# Point mutations in a nanobody against bacterial N-acetylmuramoyl-L-alanine amidase

The target is N-acetylmuramoyl-L-alanine amidase from bacteria.

Target sequence, numbered from the first residue shown: MNKITIHSSATPASMDIGAKHIRQWHMAKGWHDIGYHWVIQRDGTLEKGRSTTLPGAHVKGHNRDNIGICLIGGMNAQHQPENNFTPAQMHTLQTALLLLTEHHSLGQQDIYAHNELNPNTSCPSFNLKQWLSRTFY

Starting nanobody, also numbered straight along the chain, not by an antibody scheme: EVQLVESGGGLVQPGGSLRLSCAASGGTISTYWMGWFRQAPGKEREFVAAILPVSGLTAYADSVKGRFTISADNSKNTAYLQMNSLKPEDTAVYYCAKWDPEGNADWGQGTLVTVSS

This is the structural model for those sequences.
Amino acid sequence: MNKITIHSSATPASMDIGAKHIRQWHMAKGWHDIGYHWVIQRDGTLEKGRSTTLPGAHVKGHNRDNIGICLIGGMNAQHQPENNFTPAQMHTLQTALLLLTEHHSLGQQDIYAHNELNPNTSCPSFNLKQWLSRTFY
Amino acid sequence: EVQLVESGGGLVQPGGSLRLSCAASGGTISTYWMGWFRQAPGKEREFVAAILPVSGLTAYADSVKGRFTISADNSKNTAYLQMNSLKPEDTAVYYCAKWDPEGNADWGQGTLVTVSS
């Protein structure tokens, strides 16, 4: 694994869903399984998605050796980008990133926002680099 | 481009029921989240309910759980919102939406629901 990429589900904050909803959505679109390796629910629960031994399906052209983590939320009720993630979600993200970067011998420079790899999206609807600098500094 | 047309809004007394419909044309709804949002006068729009029609999976805002039921009929390319035990705070313009995993959304024009004695 060479990268970790952070996503949102692009759903309203009050739409409380998890990995099973995302899995069905992706399979309805023709995928074999959920595209993300990890999902973080509104209450901070960390769920396993696709096996980390398999390439994800979360960033076209960048799925090989790239762990995908999805935060549930990221849109307001007008379907515009919004940083609406809960403190519990951000705490879980911090813990997950610490464990994954240690396990895969990665640094902060190997953690990407979806929109850094695909400029055509606002995903994950928050400034990842700023959050990383305040969280891991 | 998908067009969404809501219907079924109206005036109802507290405790009453209404059924909203959202008919889609120009594309299928079955593989997308279909949802209802509402906006009361002077308030921010809020999420109400969503369904993934191909699987039947649903999600509801806490304020409507147990009172509202979202459903879909794939053969009619239509989503429905059954609203029971209506309260004055349910008064709003109700909007149907369809959105994809990349965050693009199509919206209806809205249907007014008024709950008043």
């Amino acid at each position: 694994m060479n990268k970790i990429t952070i996503h949102s589900s692009a759903t309203p904050a009050s739409m409380d869903i998890g990995a099973k909803h995302i899995r069905q959505w992706h399979m309805a679109k023709g995928w074999h399984d959920i595209g993300y390796h990890w999902v973080i629910q509104r209450d901070g629960t960390l769920e396993k998605g696709r096996s980390t031994t398999l390439p994800g399906a979360h960033v076209k052209g960048h799925n090989r050796d790239n762990i995908g983590i999805c935060l549930i939320g990221g849109m307001n009720a007008q379907h515009q980008p919004e940083n609406n993630f809960t403190p519990a979600q951000m705490h879980t993200l911090q813990t997950a990133l610490l464990l994954l970067t240690e396990h895969h011998s990665l640094g902060q420079q190997d953690i990407y926002a979806h929109n850094e790899l695909n400029p055509n999206t606002s995903c994950p609807s928050f400034n990842l680099k700023q959050w990383l600098s305040r969280t891991f500094y | 481009e998908v067009q969404l047309v809501e219907s079924g809004g109206g005036l109802v007394q507290p405790g009453g029921s209404l059924r909203l419909s959202c008919a889609a044309s120009g594309g299928t709804i079955s593989t997308y989240w279909m949802g209802w949002f509402r906006q009361a006068p002077g308030k921010e729009r809020e999420f109400v309910a969503a369904i993934l029609p191909v699987s039947g999976l649903t999600a509801y805002a806490d304020s409507v759980k147990g009172r509202f039921t979202i459903s879909a009929d794939n053969s009619k390319n239509t989503a429905y919102l059954q609203m029971n035990s209506l309260k004055p705070e349910d008064t709003a313009v109700y909007y149907c939406a369809k959105w994809d995993p990349e965050g693009n959304a199509d919206w209806g024009q809205g249907t007014l629901v008024t709950v008043s004695s």

The structures described here were predicted by computer, and each verdict on binding was computed from the interfaces in those predictions; nothing was measured.

1. The first parent, meaning the best design so far, was the starting nanobody. This mutant carried W33I in CDR1, L52Y in CDR2 and G103S in CDR3. In the parent, W33 lay against M15, H21 and W25 of the target, L52 covered Q24 and W25, and the backbone of G103 hydrogen-bonded to H79. The mutant ranked far worse, so the parent stayed. The model gave no trustworthy placement for it, which leaves no new contacts to compare. Isoleucine lacks tryptophan's broad aromatic surface, which may have mattered, but three mutations came together and none can be singled out.

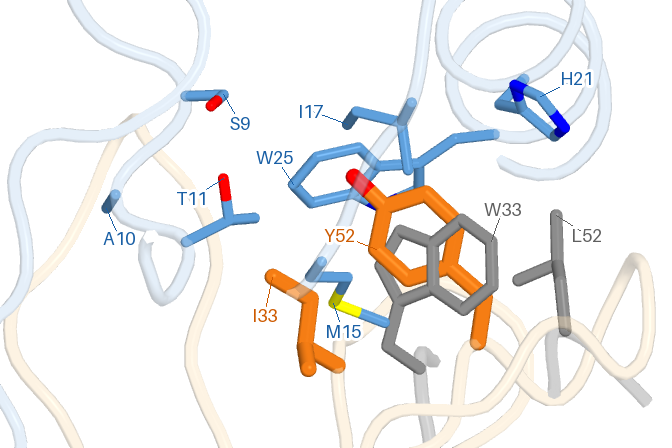
Close-up of L52Y and W33I near target residues M15, H21 and W25, with the old side chains in gray, the new ones in orange and the target's residues in blue. These views use one predicted model apiece and draw its polar contacts as dashes; a bond that most other predictions lack is treated as absent in the text.

2. Two mutations were made here: S30R in CDR1 and L57I in CDR2. S30 had no steady contact with the target, while L57 packed against K20, H21 and Q24 on a target helix. This mutant came out ahead in the prediction and became the new parent, with R30 and I57 carried forward. R30 still made no steady contact, and I57 kept all three of leucine's neighbors. Next to it, the backbone of T58 gained a hydrogen bond to H21, and A59 now packed on M15, while R45 in the framework lost its contact with Q78. The new contacts beside position 57 may explain the gain, though the two mutations were never separated.

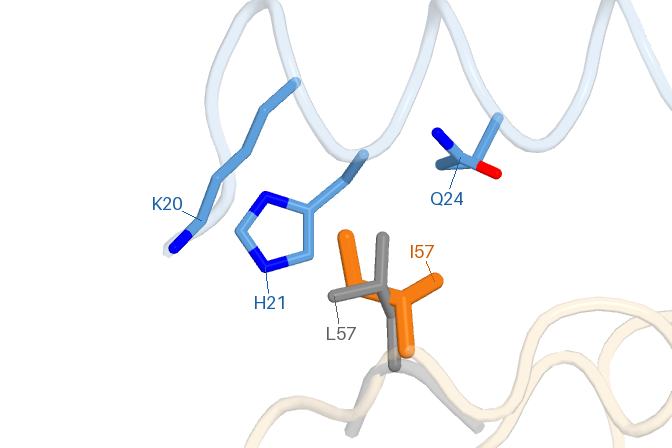
Close-up of L57I beside target residues K20, H21 and Q24.

3. This mutant combined L52T and T58G in CDR2 with D100N in CDR3. L52 packed on Q24 and W25, the backbone of T58 hydrogen-bonded to H21, and D100 only grazed W25, K29 and H79. The prediction put it behind the parent, which was kept. T52 held on to W25 but lost Q24, G58 no longer made its hydrogen bond, and N100 stayed at the margin. Elsewhere, T31 gained a backbone hydrogen bond to W25 and W33 reached I17, but A59 let go of M15. Threonine is smaller and more polar than leucine, which may account for part of the loss; the shared changes prevent a firmer statement.

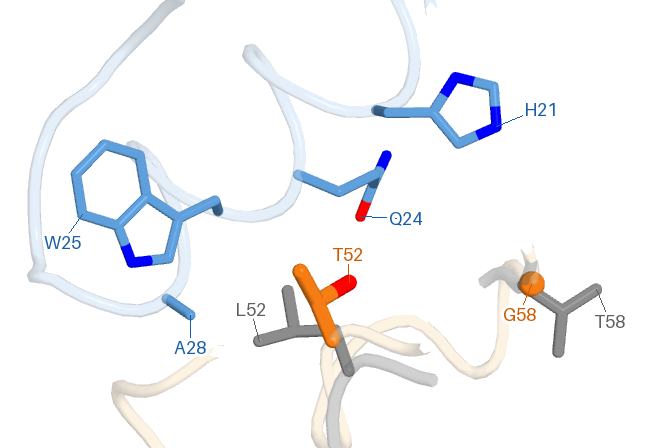
Close-up of L52T and T58G near target residues H21, Q24 and W25.

4. Here S55Y in CDR2 was paired with G103R in CDR3. S55 packed on Q24, and G103 contributed its backbone hydrogen bond to H79. The pair was predicted to be neutral, and neither mutation was kept. Y55 spread beyond Q24 to M27 and A28, and R103 preserved the bond to H79, since that bond comes from the backbone and not the side chain. More contact did not bring a better rank, and the contacts alone do not say why.

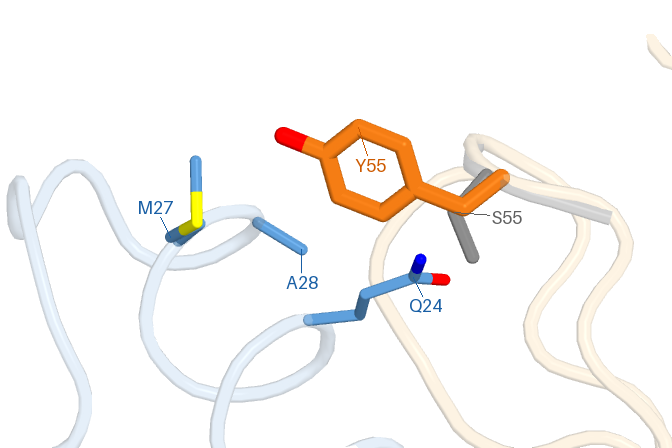
Close-up of S55Y near target residues Q24, M27 and A28.

5. A single mutation, T31G, removed the side chain of a CDR1 residue that only brushed A28 in the parent. It made no real difference to predicted binding, and T31 stayed. G31 lightly touched W25, A28 and K29. W99 of the binder picked up packing on W25, while T58 lost its backbone hydrogen bond to H21. One plausible reading is that the threonine side chain contributed little here, so little was lost with it.

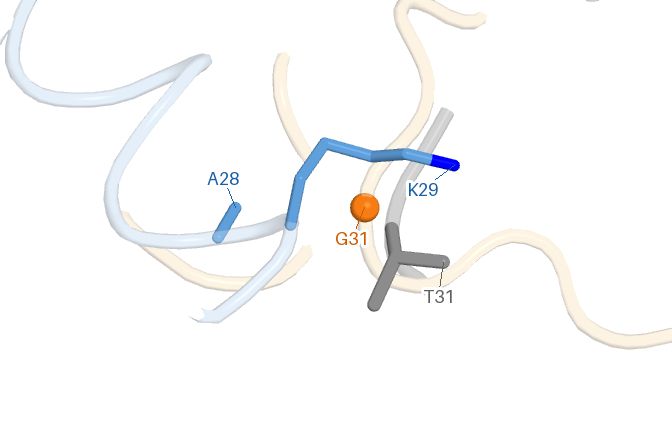
Close-up of T31G near target residues A28 and K29.

6. W33Y in CDR1 came together with L52A and I57E in CDR2. All three parent residues lay on the target's helical surface: W33 on H21 and W25 as well as the loop residue M15, L52 on Q24 and W25, and I57 on K20, H21 and Q24. The mutant was predicted to bind far worse, and the parent was unchanged. Its placement was too uncertain for contacts to be read. Alanine gives up most of leucine's greasy surface and glutamate puts a charge where isoleucine had packed, so either could have hurt, but the combination hides their shares.

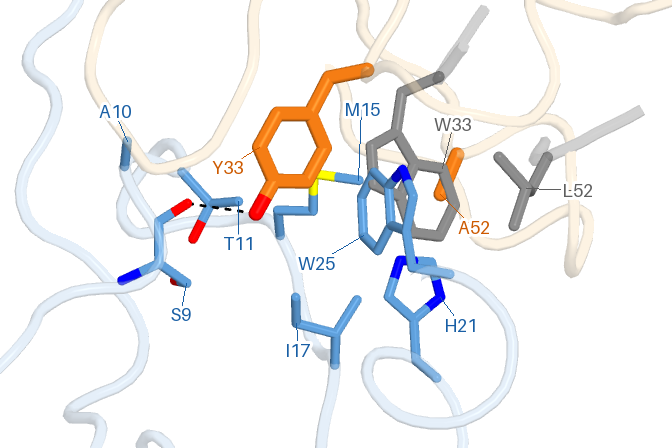
Close-up of W33Y and L52A near target residues M15, H21 and W25.

7. This mutant carried L52Y and I57V in CDR2 and G103E in CDR3. L52 packed on Q24 and W25, I57 on K20, H21 and Q24, and the backbone of G103 bonded to H79. Predicted binding was diminished, and none of the three was carried forward. Y52 shifted its packing to W25 and A28, V57 lost K20, and E103 kept the backbone bond. The disturbance spread: W33 lost H21, S55 lost Q24, and T58 lost its hydrogen bond to H21. The bulkier tyrosine may have displaced its neighbors, though valine's smaller side chain could also have contributed.

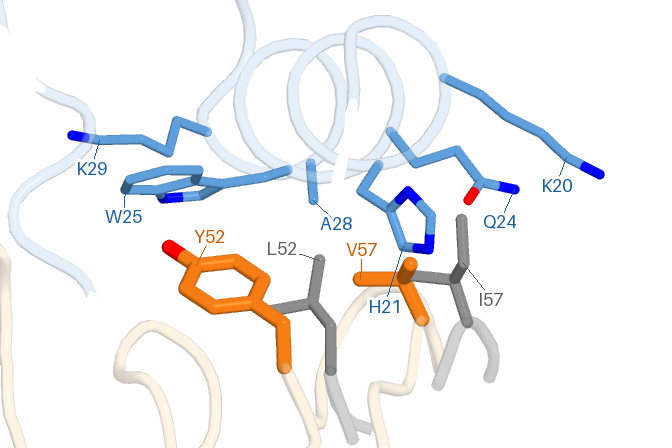
Close-up of L52Y and I57V near target residues H21, Q24 and W25.

8. L52A and S55T in CDR2 were joined by W99T in CDR3. L52 covered Q24 and W25, S55 packed on Q24, and W99 lay on M15 and H79, two loop residues of the target. The mutant ranked far worse and was set aside. Again no dependable pose emerged. Two large hydrophobic side chains were cut down at once, which probably cost much of the packing, but the result does not show which loss weighed more.

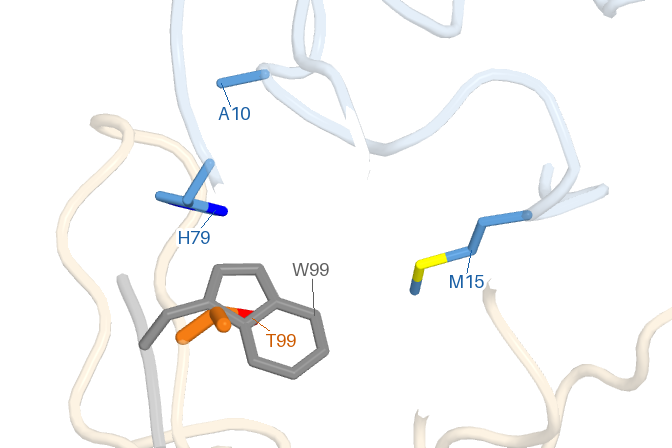
Close-up of W99T near target residues A10, M15 and H79.

9. L52H was made alone, exchanging the CDR2 leucine that sat on Q24 and W25 for histidine. This single mutation was predicted to be strongly deleterious, so L52 remained. The model could not place the mutant with confidence, and no contacts can be compared. Histidine's ring is more polar than leucine's side chain, which may suit this packed spot poorly. Unlike the earlier mutants at position 52, this one had no companion mutations to share the blame.

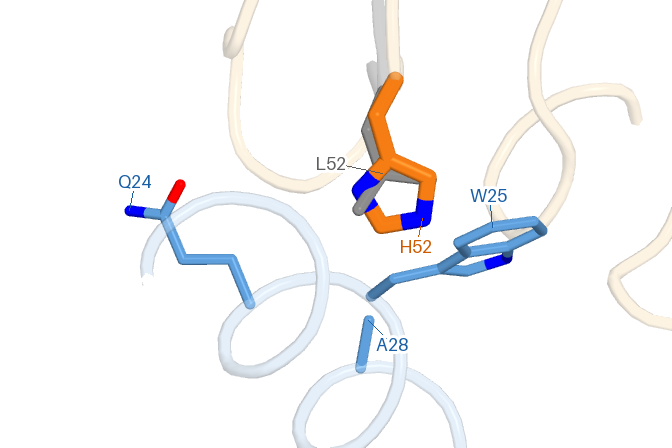
Close-up of L52H near target residues Q24, W25 and A28.

10. G103A added a single methyl group in CDR3, at the residue whose backbone hydrogen-bonded to H79. The mutant was predicted to bind better, and A103 joined the parent. The bond to H79 survived; R45 regained its packing on Q78, and A59 lost M15. Since the new side chain had no target residue close by, its benefit may be indirect: alanine leaves a loop less floppy than glycine does, while remaining small.

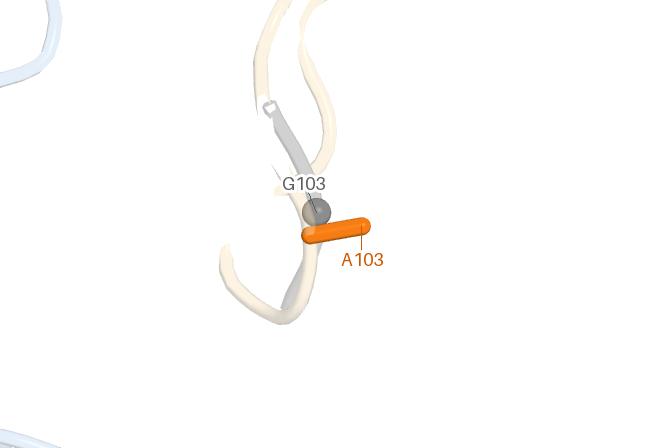
Close-up of G103A, where no target residue lies close enough to be drawn.

11. S55R and T58V in CDR2 were combined with D100N in CDR3. In the parent, S55 packed on Q24, while the backbones of T58 and D100 hydrogen-bonded to H21 and H79 respectively. The mutant fell far behind in the prediction, and the parent stood. R55 gained a hydrogen bond to Q24 on top of its packing, and V58 kept its backbone bond. N100, however, packed on W25 and no longer bonded to H79. That lost bond may be part of the answer, but the contacts do not account for so large a drop.

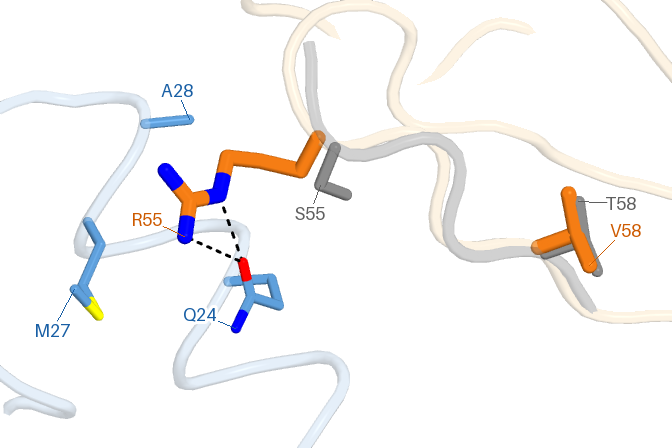
Close-up of S55R and T58V near target residues Q24, M27 and A28.

12. P101D placed an acid in CDR3 where proline had packed on W25. Predicted binding was about the same, and P101 stayed. D101 still packed on W25 and formed a salt bridge with K29, a fitting match of opposite charges, while R45 lost Q78. The salt bridge may have brought little net gain because both charged groups must give up some water to pair.

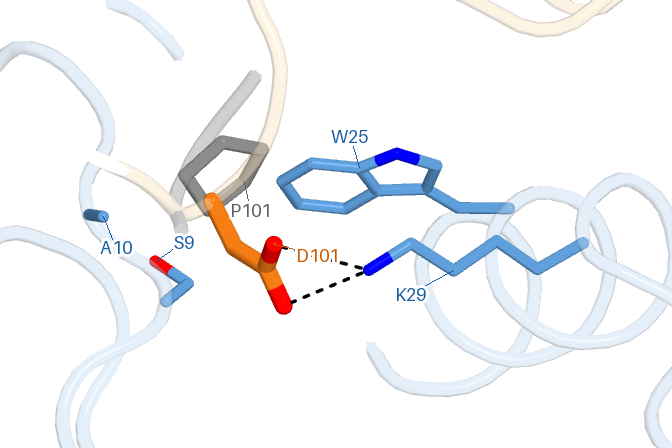
Close-up of P101D near target residues W25 and K29.

13. V54A trimmed a CDR2 side chain that barely met A28. The mutation was predicted to be neutral and was not kept. A54 touched A28 just as lightly, and A59 recovered its packing on M15. With so little contact at position 54 to begin with, the smaller side chain probably had little to lose.

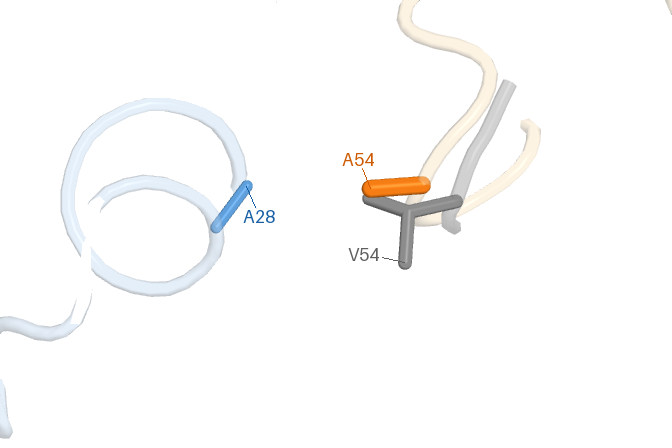
Close-up of V54A near target residue A28.

14. W33Y appeared here on its own, replacing the CDR1 tryptophan that packed on M15, H21 and W25. It ranked far worse than the parent, which kept W33. Y33 still packed on M15 and W25 but no longer on H21. Tyrosine is aromatic too, but its ring is smaller and carries a polar hydroxyl, so it probably filled this site less well.

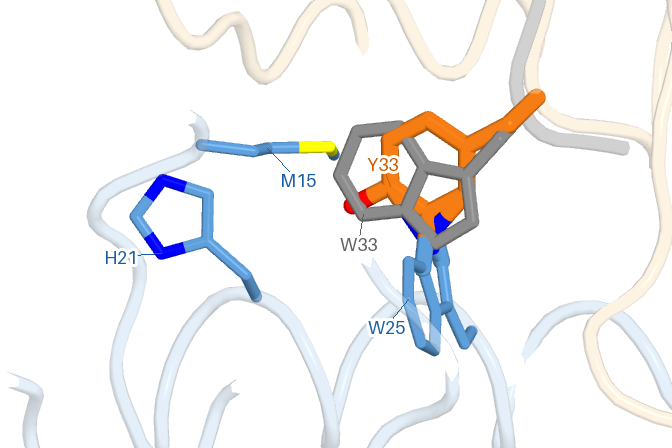
Close-up of W33Y near target residues M15, H21 and W25.

15. P101V kept position 101 hydrophobic, replacing the proline that packed on W25. The mutant was predicted to bind worse and was dropped. V101 still packed on W25, and D100 even gained a hydrogen bond to that residue. The contacts therefore do not explain the decline; the loss of proline's stiffness, with no new charge pairing to offset it, is one possibility.

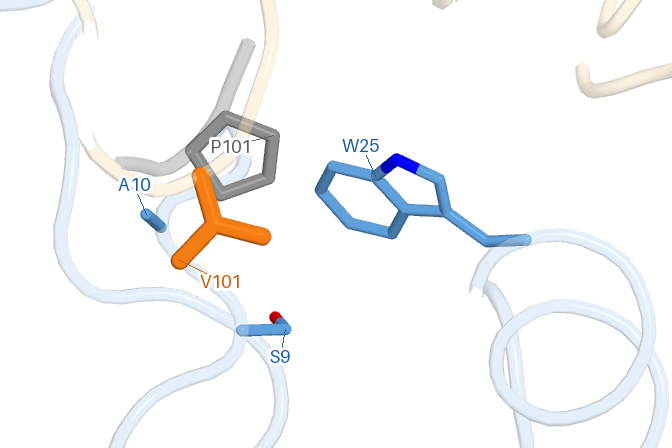
Close-up of P101V near target residues A10 and W25.

16. T31G in CDR1 was combined with P101D and E102G in CDR3. T31 just touched W25 and A28, P101 packed on W25, and E102 skimmed W25 and K29. Together they were predicted to boost binding, and all three were carried forward. The backbone of G31 hydrogen-bonded to W25, D101 packed on W25 and paired with K29, and the backbone of G102 bonded to H79. A59 regained M15, while R45 lost Q78. T31G and P101D had each been neutral alone, T31G in an earlier parent, so the gain may rest on E102G or on the combination; E102G was never isolated.

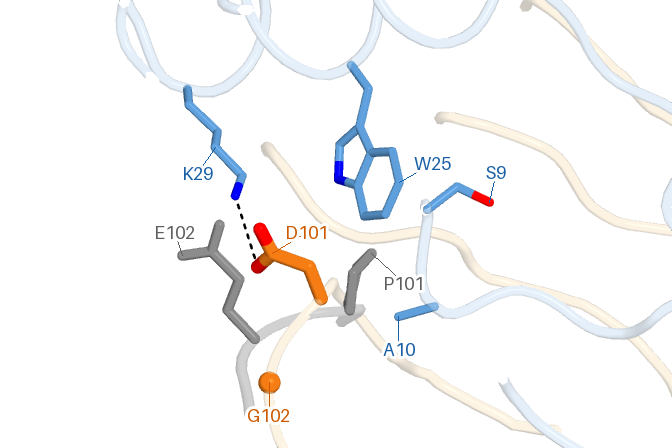
Close-up of P101D and E102G near target residues W25 and K29.

The last mutant was the best design overall and ranked far better than the starting nanobody. It differs from the start by S30R, T31G, L57I, P101D, E102G and G103A.

Final nanobody: EVQLVESGGGLVQPGGSLRLSCAASGGTIRGYWMGWFRQAPGKEREFVAAILPVSGITAYADSVKGRFTISADNSKNTAYLQMNSLKPEDTAVYYCAKWDDGANADWGQGTLVTVSS

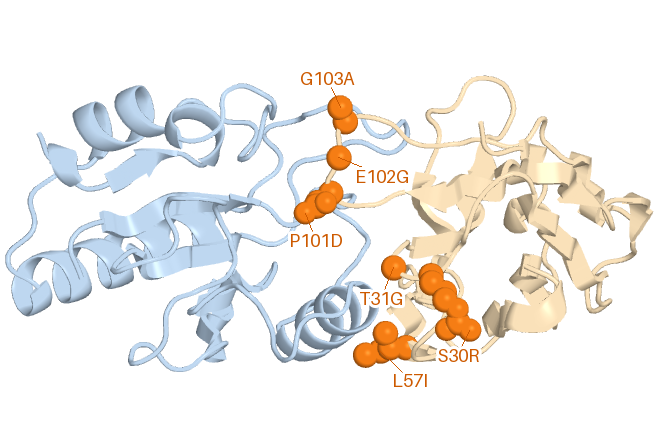
The whole final complex, with the target in pale blue, the binder in pale orange and the side chains that differ from the start shown as orange spheres.

What this target wants from a binder, as far as these predictions go, is a well-packed center with small, accommodating loops around it. They favor tryptophan at 33, against M15, H21 and W25, since even tyrosine alone was costly. They favor leucine at 52, over Q24 and W25: histidine alone did badly, and every mutant with threonine, alanine or tyrosine there also fell behind, though always in company. Isoleucine at 57 suits K20, H21 and Q24, and W99 is best left in place on M15 and H79, but the evidence for both comes only from combined mutations.

Around that center, the predictions favor backbone hydrogen bonds to W25, H21 and H79. Glycine at 31 and 102 accompanied such bonds in the final design, and alanine at 103 helped on its own. An acid at 101 can pair with K29, though it was neutral alone, while valine there was unfavorable. Position 54 tolerated trimming. Polar or shrunken replacements at 52, a smaller ring at 33 and D100N are best avoided, the last more tentatively because it never appeared alone. Finally, added contact is not a reliable guide by itself: larger side chains at 55 reached more of the target or bonded to it, yet neither mutant carrying one moved ahead.